# Editing a minibinder against a Selenomonas cytidine deaminase

An arginine projects from a helix of the Selenomonas cytidine deaminase, offering a binder both a charged tip to pair with and a long stem to lean against. This was one landmark of the site approached by a 65-residue minibinder.

Target sequence: MVKASRTGFILAKERLFMLNEEIVDSMVRAAMKAMDNAYVPYGGHPVGACALAADGTLYTGVNIENAVARLSVAAAEVAMYRAVADGKREFDGVLVISDFERPFVPNGAVLQLLAEFEVPEVIMVNMEGEIEQADLKKLLPYAREPIENSAHED

Starting binder sequence: MSLRDLLSPAIRAVMEVAKIPDPAEARRGFARIAERVLAETGSVEEVKDLKEIFEALTRRHERRR

Predicted starting complex, target first:
């Protein structure tokens, strides 16, 4: 009965409520405004990001380039770090906006960061208003699973 | 649910006028959007938010070579 009562479906539908038109619109607006502050002096393109915590709080981020390329940070990383530093642990999605026409898929390290906090989906928006959505599992099918980390989390 | 429905018509309109190369024409386009949004929503705050976005988008275009 519990399986037949759609417990998993109910939870999935409840999470979809968090990505309705109004919420995505708010995330896009926040990311677009933040994008103006991106630090890209070494030829990179500005990216804005917005993380949606489960309590409805929005956290923005922008990419920050560094003369040492490995010290550069992605917009989605900044958004997530700000949210986690503010005590958030549960997220409904992350949005990135860029001026590229190509899909802006965060690199594997960023995707693993999102997987650590079980961010369910990534929304990618370009300056033409095109939107792509991807479940995190589709973007990073081999993410390190919390099962190995459950002993560490306890 | 269509992904295109996730962006409001107001944001889509602002993105379109922000691409106009002539700054005066872009600003006139934004003014028409702002007037419509104010008439539809009555919200000065909504219009101010859209203006911030429009200005951010147009500054990006100005910084591109």
């Amino acid at each position: 009965m519990v399986k037949a009562s759609r417990t998993g479906f109910i939870l999935a539908k409840e999470r979809l409520f968090m990505l309705n038109e109004e919420i995505v619109d708010s995330m896009v607006r926040a990311a677009m405004k933040a994008m103006d502050n991106a630090y890209v002096p070494y030829g990179g393109h500005p990216v804005g990001a917005c993380a949606l915590a489960a309590d409805g709080t929005l956290y923005t981020g922008v990419n920050i380039e560094n003369a040492v390329a490995r010290l550069s940070v992605a917009a989605a990383e900044v958004a997530m770090y700000r949210a986690v530093a503010d005590g958030k642990r549960e997220f409904d999605g992350v949005l990135v906006i860029s001026d590229f026409e190509r899909p802006f898929v965060p690199n594997g390290a960023v995707l693993q960061l999102l997987a650590e906090f079980e961010v369910p989906e990534v929304i990618m928006v370009n300056m033409e208003g095109e939107i792509e959505q991807a479940d995190l599992k589709k973007l990073l099918p081999y993410a390190r699973e919390p099962i190995e980390n459950s002993a560490h989390e306890d | 649910m269509s992904l295109r429905d996730l962006l409001s018509p107001a944001i889509r309109a602002v993105m379109e006028v922000a691409k106009i190369p002539d700054p005066a024409e872009a600003r006139r386009g934004f003014a028409r959007i702002a007037e419509r949004v104010l008439a539809e929503t009555g919200s000065v705050e909504e219009v101010k938010d859209l203006k911030e976005i429009f200005e951010a988008l147009t500054r990006r275009h100005e910084r591109r070579r």

The arginine, R29, shared its target helix with D25, V28, M32, K33 and D36. The binder's third helix lay against this surface and reached the target's loop residues P46 and D99. Its opening loop and first helix met the same target helix and the stretch from M127 to Q133.

Every structure and outcome here was computed rather than measured, so the rankings are a model's predictions of binding. In each round, an edited binder was compared with the incumbent, the best design up to that point.

## Round 1: K19W

K19W, in the binder's first helix, left the ranking about the same. The lysine had formed a salt bridge with the target's E128, whereas tryptophan rested against the target's D99 and M127 and hydrogen-bonded to the M127 backbone. One set of interactions may simply have offset the other. The starting design remained the incumbent.

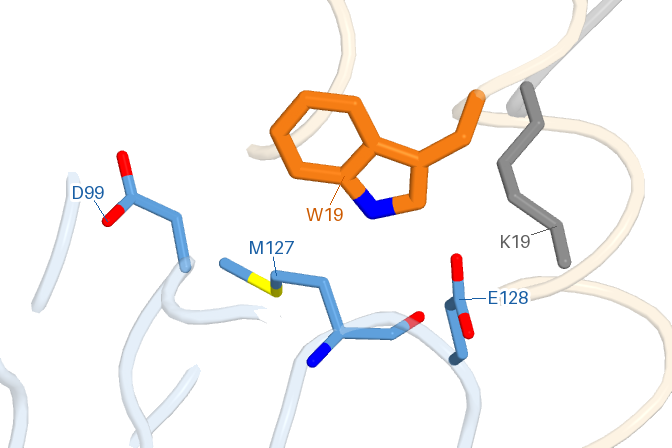
K19W beside target residues D99, M127 and E128, with the old side chain in gray, the new one in orange and the target's residues in blue. The close-ups each come from a single predicted structure, whose polar contacts are dashed; only those that persist from model to model count as bonds in the text.

## Round 2: I11Y and I53E

Together, I11Y and I53E ranked worse and were dropped. The binder's I11, in the first helix, had touched the target's R29, while I53, in the third, had lain against the target's R29, M32 and K33. The variant could not be placed reliably on the target. Added bulk and added charge were both plausible causes, but this round could not separate them.

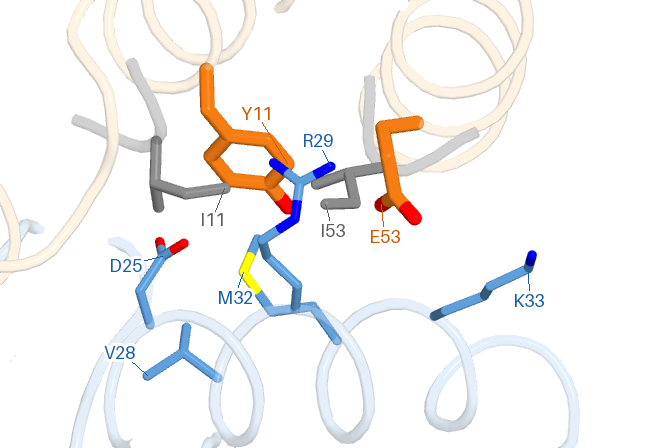
I11Y and I53E with target residues D25, V28, R29, M32 and K33.

## Round 3: E46Q

The design ranked worse with E46Q. The binder's E46, in the third helix, had formed a salt bridge with the target's R29, and the variant had no dependable bound arrangement. Glutamine is nearly the shape of glutamate but is neutral, which suggested that the charge mattered. E46 stayed.

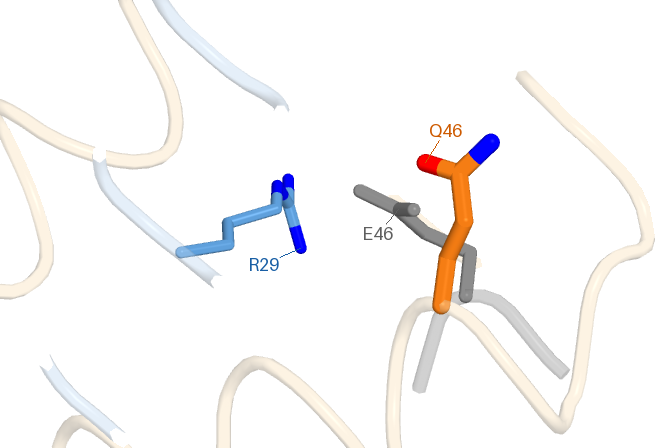
E46Q next to the target's R29.

## Round 4: M1V and L7N

M1V and L7N, both in the binder's opening loop, ranked worse as a pair and were discarded. M1 had made no lasting contact, but L7 had nestled against the target's V28, G129 and I131. Putting a polar amide on that hydrophobic patch seemed the likelier problem, although neither edit was tested alone and the variant's placement was uncertain.

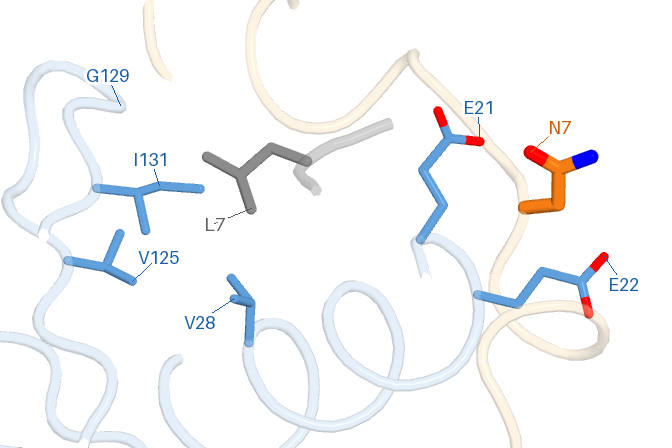
L7N, with the variant laid onto the earlier design's pose, near target residues including V28, V125, G129 and I131.

## Round 5: D49W and R63K

Combining D49W with R63K also ranked worse, and neither third-helix edit was kept. The binder's D49 had made salt bridges with the target's R29 and K33, and its R63 with the target's D36. Tryptophan removed a negative charge and added bulk, while lysine preserved a positive charge, making D49W the more drastic change. With no trustworthy pose and no separate tests, the cause remained open.

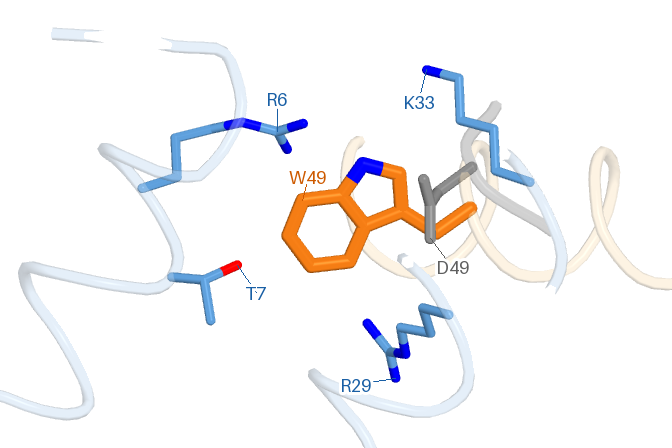
D49W with target residues R6, T7, R29 and K33.

## Round 6: I53E

On its own, I53E ranked worse and was rejected. Isoleucine had covered the target's R29, M32 and K33, and the model found no convincing fit for the glutamate variant. An acid might look attractive beside arginine and lysine, but their stems and the neighbouring methionine offer a largely hydrophobic surface, which probably suited a nonpolar side chain better.

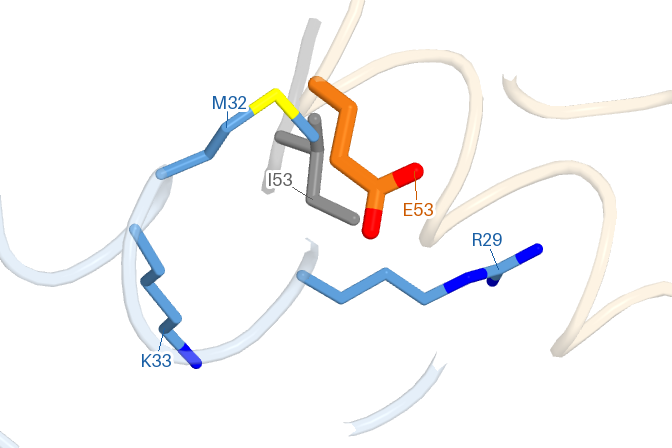
I53E among target residues R29, M32 and K33.

## Round 7: I11W

I11W ranked worse than the incumbent and was set aside. The binder's isoleucine had sat against the target's R29, but the tryptophan variant's position was too uncertain to assign contacts. A large, rigid ring may have been hard to accommodate so close to the target helix.

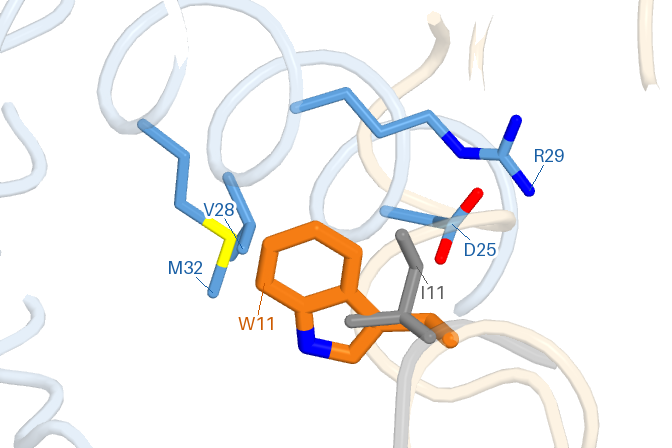
I11W, with the variant superposed on the earlier design's pose, beside target residues D25, V28, R29 and M32.

## Round 8: E46D

With E46D, the ranking was essentially unchanged. The shorter acid still formed the salt bridge to the target's R29. Elsewhere, the binder's L7, L50 and H61 gained contacts with the target's V125, R29 and M127, respectively, while its M15 left the target's M127 and its L57 left M32. Either acid appeared adequate, and the incumbent kept glutamate.

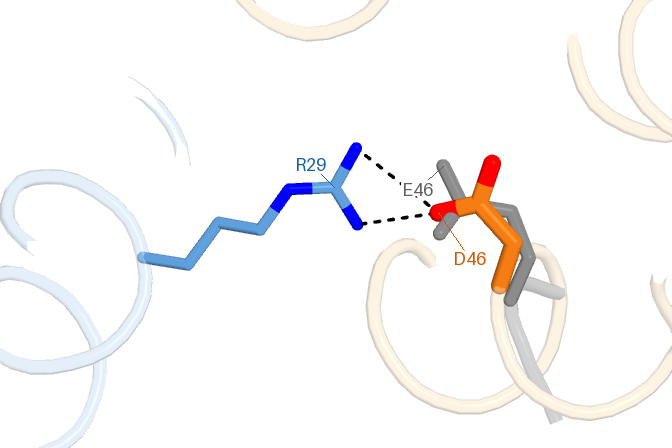
E46D and the target's R29.

## Round 9: E46F

E46F produced a design that ranked worse and was not kept. Phenylalanine could not reproduce the glutamate's salt bridge to the target's R29, and no reliable complex emerged. Aromatic rings can stack against arginine, but that possibility apparently did not compensate here.

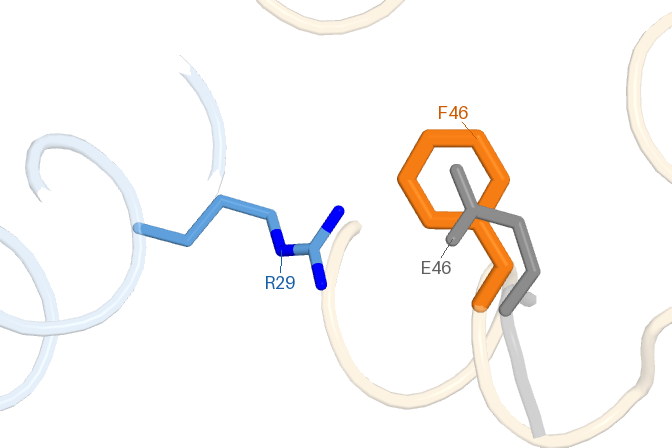
E46F shown with the target's R29.

## Round 10: E46T

E46T ranked worse as well, leaving the starting design in place. A short, neutral side chain replaced the acid that had paired with the target's R29, and the binder's placement was again unresolved. Glutamine, phenylalanine and threonine had all fallen behind while aspartate held level, so negative charge was the simplest explanation of this position's preference.

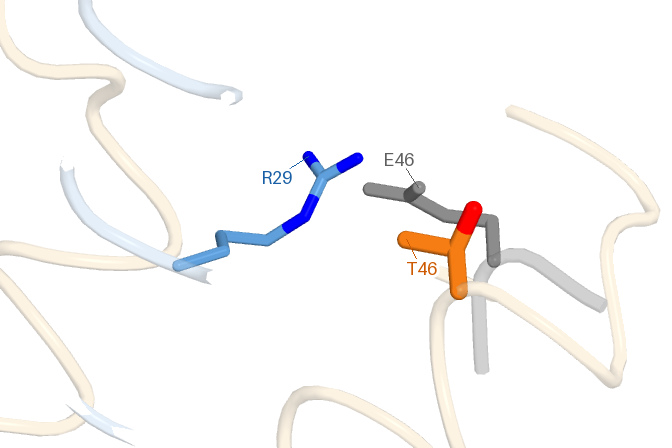
E46T near the target's R29.

## Round 11: R60Y

R60Y ranked far better and became the incumbent. Late in the binder's third helix, arginine had touched the target's M35 and P46 and formed a salt bridge with D99. Tyrosine instead lay against the target's P46, D99 and M127 and hydrogen-bonded to D99. The binder's R59 also settled against the target's D36.

Tyrosine probably suited the mixed character of this spot, with a ring for the proline and methionine and a hydroxyl for the aspartate. A salt bridge can be worth trading when its replacement serves more of the surrounding surface.

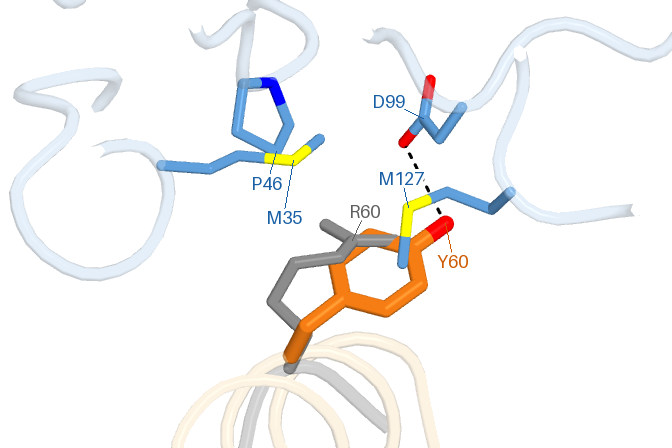
R60Y with target residues M35, P46, D99 and M127.

## Round 12: M15Y

M15Y, in the first helix, ranked worse than the new incumbent. Methionine had contacted the target's M32, M127 and G129. Tyrosine kept the latter two, touched the target's E128 and hydrogen-bonded to its N126 backbone, but lost M32.

Although other contacts appeared nearby, the binder's L7 lost the target's V28 and G129, and its I11 lost R29. The rigid ring may have shifted this part of the binder, at a cost that new hydrogen bonds did not repay. M15 was retained.

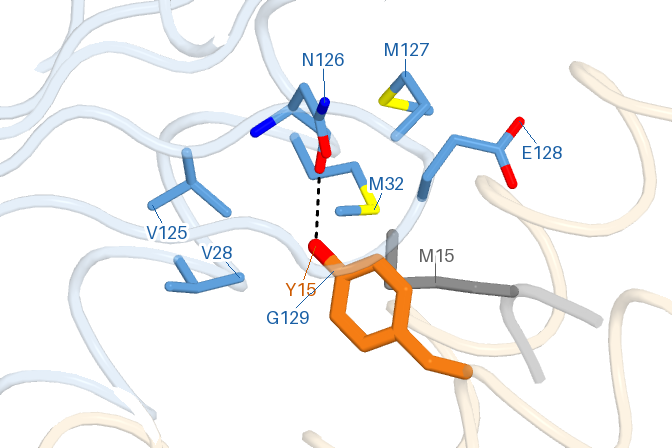
M15Y among target residues including M32, N126, M127, E128 and G129.

## Round 13: I53W and Y60L

The pairing of I53W and Y60L ranked far worse and was dropped. The binder's W53 still touched the target's R29 and M32 but no longer K33. Its L60 contacted the target's M35, D36, P46 and M127, giving up the tyrosine's packing and hydrogen bond with D99. Among other shifts, the binder's M15 lost the target's M32 and M127. Crowding at position 53, the missing tyrosine, or both could have accounted for the fall.

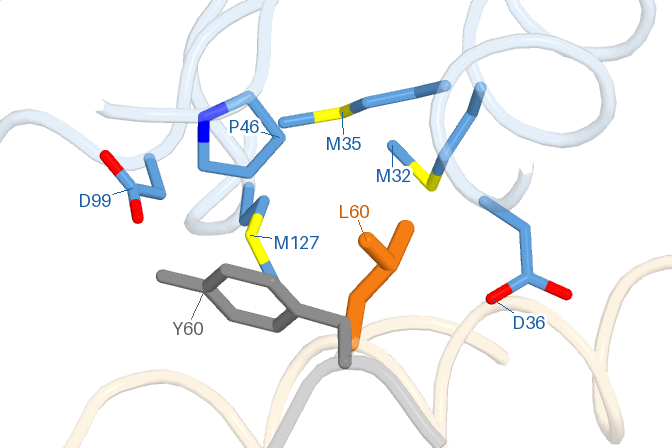
Y60L with target residues M32, M35, D36, P46, D99 and M127.

## Round 14: I53V

I53V ranked better and was carried forward alongside R60Y. Valine touched the same target residues as isoleucine had, R29, M32 and K33, and the binder's nearby L50 now reached R29 too. Removing one carbon while staying hydrophobic may have let the helices sit together more comfortably. That reading also fitted the results with charged glutamate and, less directly, bulky tryptophan.

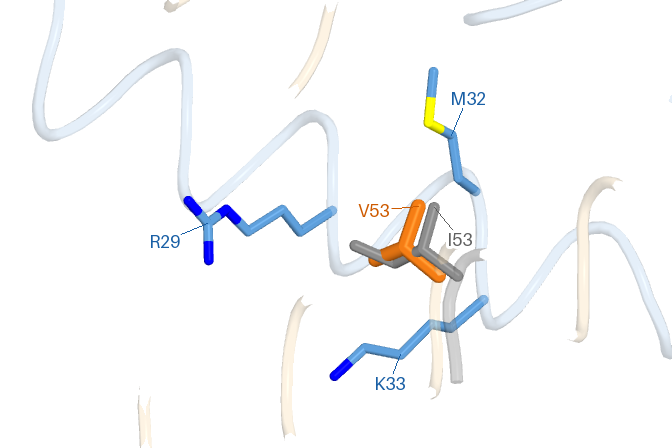
I53V beside target residues R29, M32 and K33.

## Round 15: R63Q and R64P

Introducing R63Q and R64P near the binder's end made the design rank worse. In the incumbent, these arginines had formed salt bridges with the target's D36 and D99, respectively, and neither replacement held a consistent contact. The binder's R65 took up a salt bridge with the target's D99 and touched P46, evidently without making up the difference. Proline may also have disturbed the helix, but its effect was not isolated. Both arginines stayed.

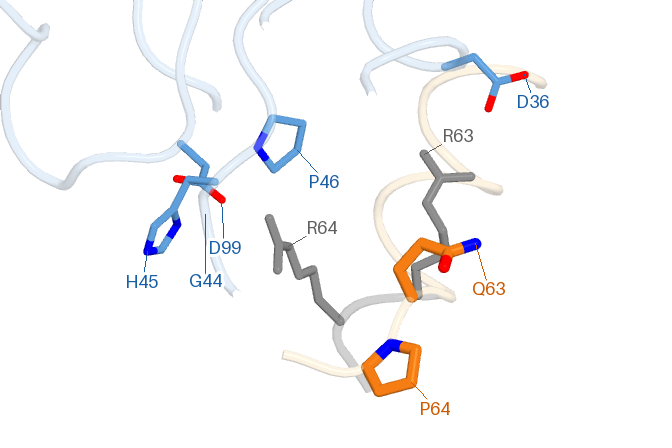
R63Q and R64P with target residues D36, G44, H45, P46 and D99.

## Round 16: I11T

The binder ranked better with I11T, which joined the incumbent. Where isoleucine had only leaned on the target's R29, threonine hydrogen-bonded to both D25 and R29. The binder's S8 also gained a hydrogen bond to the target's R29, while its L57 lost contact with the target's M127. A small side chain whose hydroxyl can both donate and accept hydrogen bonds seemed well matched to these oppositely charged neighbours.

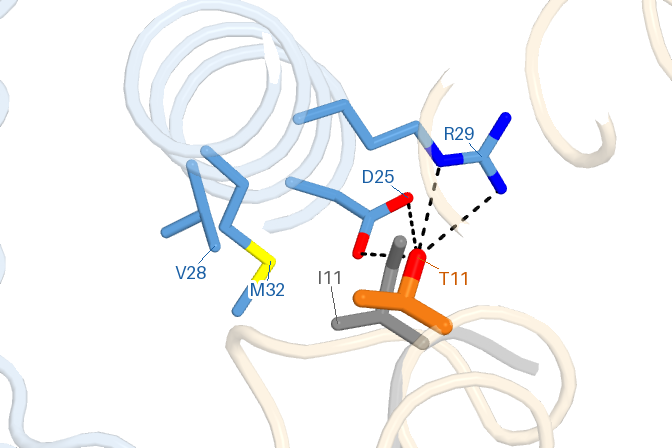
I11T with target residues D25, V28, R29 and M32.

## Round 17: L7I and A10W

L7I and A10W together ranked better, and both were kept. In the binder's opening loop, I7 retained the target's V28 and G129 but let go of I131. The binder's L6 picked up I131 and made a backbone-to-backbone hydrogen bond with the target's D25. In the first helix, W10 only grazed the target's R29, as alanine had.

There were losses too, between the binder's S8, M15 and V53 and the target's R29, G129 and M32, respectively. The loop may have found a better seat, but the contacts did not clearly explain the gain, and neither edit could be credited alone.

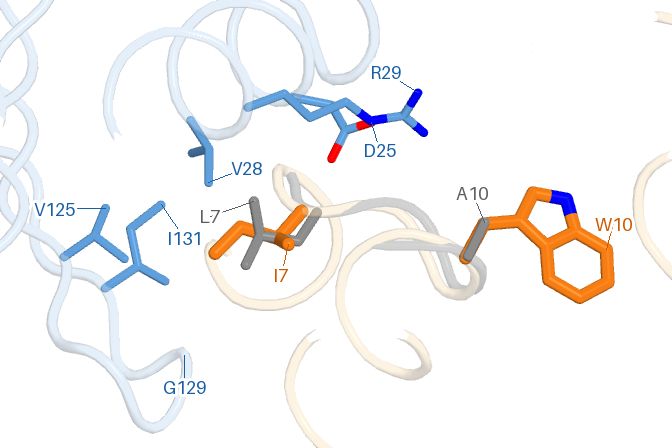
L7I and A10W with target residues D25, V28, R29, V125, G129 and I131.

## Round 18: T11E

T11E ranked far worse, so threonine stayed. In place of threonine's hydrogen bonds to the target's D25 and R29, glutamate pressed against D25, V28 and R29, formed a salt bridge with R29 and hydrogen-bonded to its backbone. It also brought a negative charge close to the target's D25. Repulsion there, perhaps with the cost of burying a longer, charged side chain, probably outweighed the new attractions.

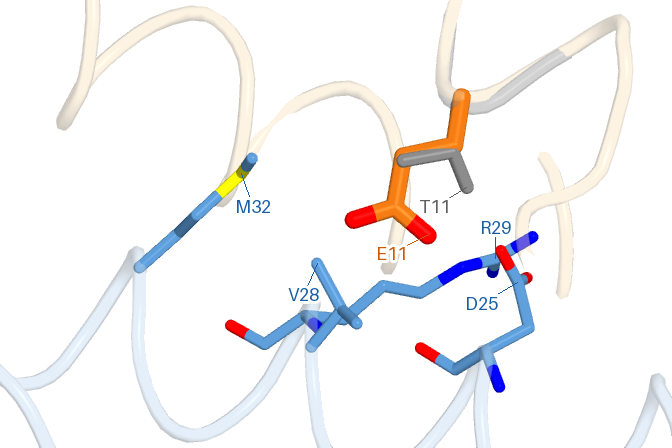
T11E beside target residues D25, V28, R29 and M32.

## Round 19: S43D

S43D ranked about level with the incumbent and was not adopted. Neither serine nor aspartate at this binder loop position made a persistent contact with the target, which fitted the neutral result. The binder's M1 lost its contact with the target's E21 at no evident cost.

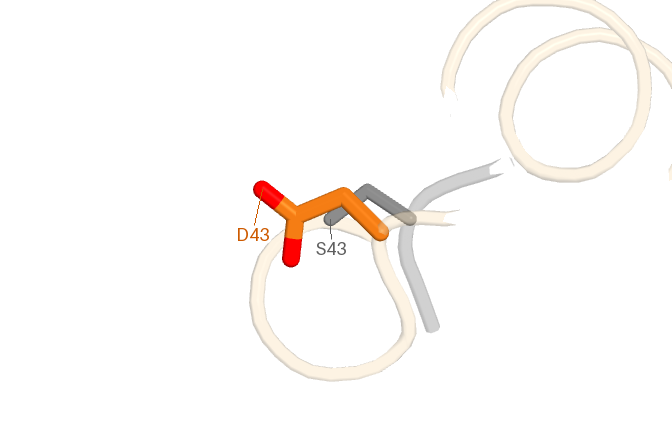
S43D, with no target residue near enough to be drawn.

## The final design

The best design overall was the incumbent from round 17, carrying L7I, A10W, I11T, I53V and R60Y. It ranked far better than the start, and its interface was predicted with confidence.

Final binder sequence: MSLRDLISPWTRAVMEVAKIPDPAEARRGFARIAERVLAETGSVEEVKDLKEVFEALTRYHERRR

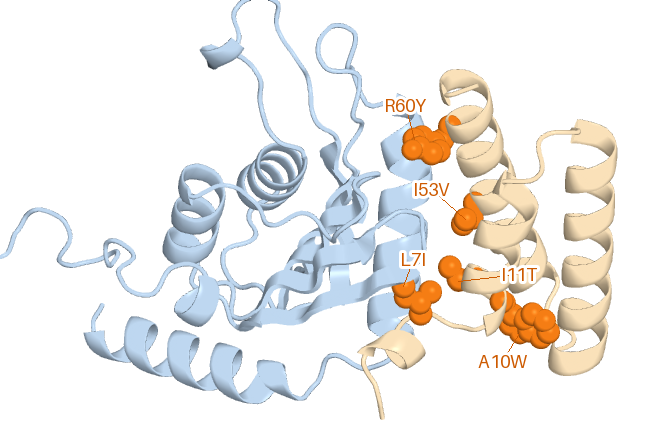
The whole final complex, with the target in pale blue, the binder in pale orange and the side chains that differ from the start as orange spheres.

## What this target wants from a binder

The predictions favored tyrosine at binder position 60, where a ring and a hydroxyl could meet the target's P46, M127 and D99 together. Around the target's R29, they favored different chemistry at each point of approach: an acid at binder position 46, a compact hydrophobic valine at 53, and a small, neutral hydrogen-bonding threonine at 11, which also engaged the target's D25. At binder position 15, flexible methionine was preferred to tyrosine against the target's M32 and M127.

Paired edits gave more tentative support to a hydrophobic residue at binder position 7 over the target's V28 and G129, an acid at 49 facing the target's R29 and K33, and arginines at 63 and 64 facing its D36 and D99.

The choices to avoid, for predicted binding, were a neutral residue at binder position 46, glutamate at 53 or 11, and a large ring at 11 or 15, and possibly at 53. The predictions favored side chains that suited all their target neighbours in size and charge over those that merely offered a salt bridge to one of them.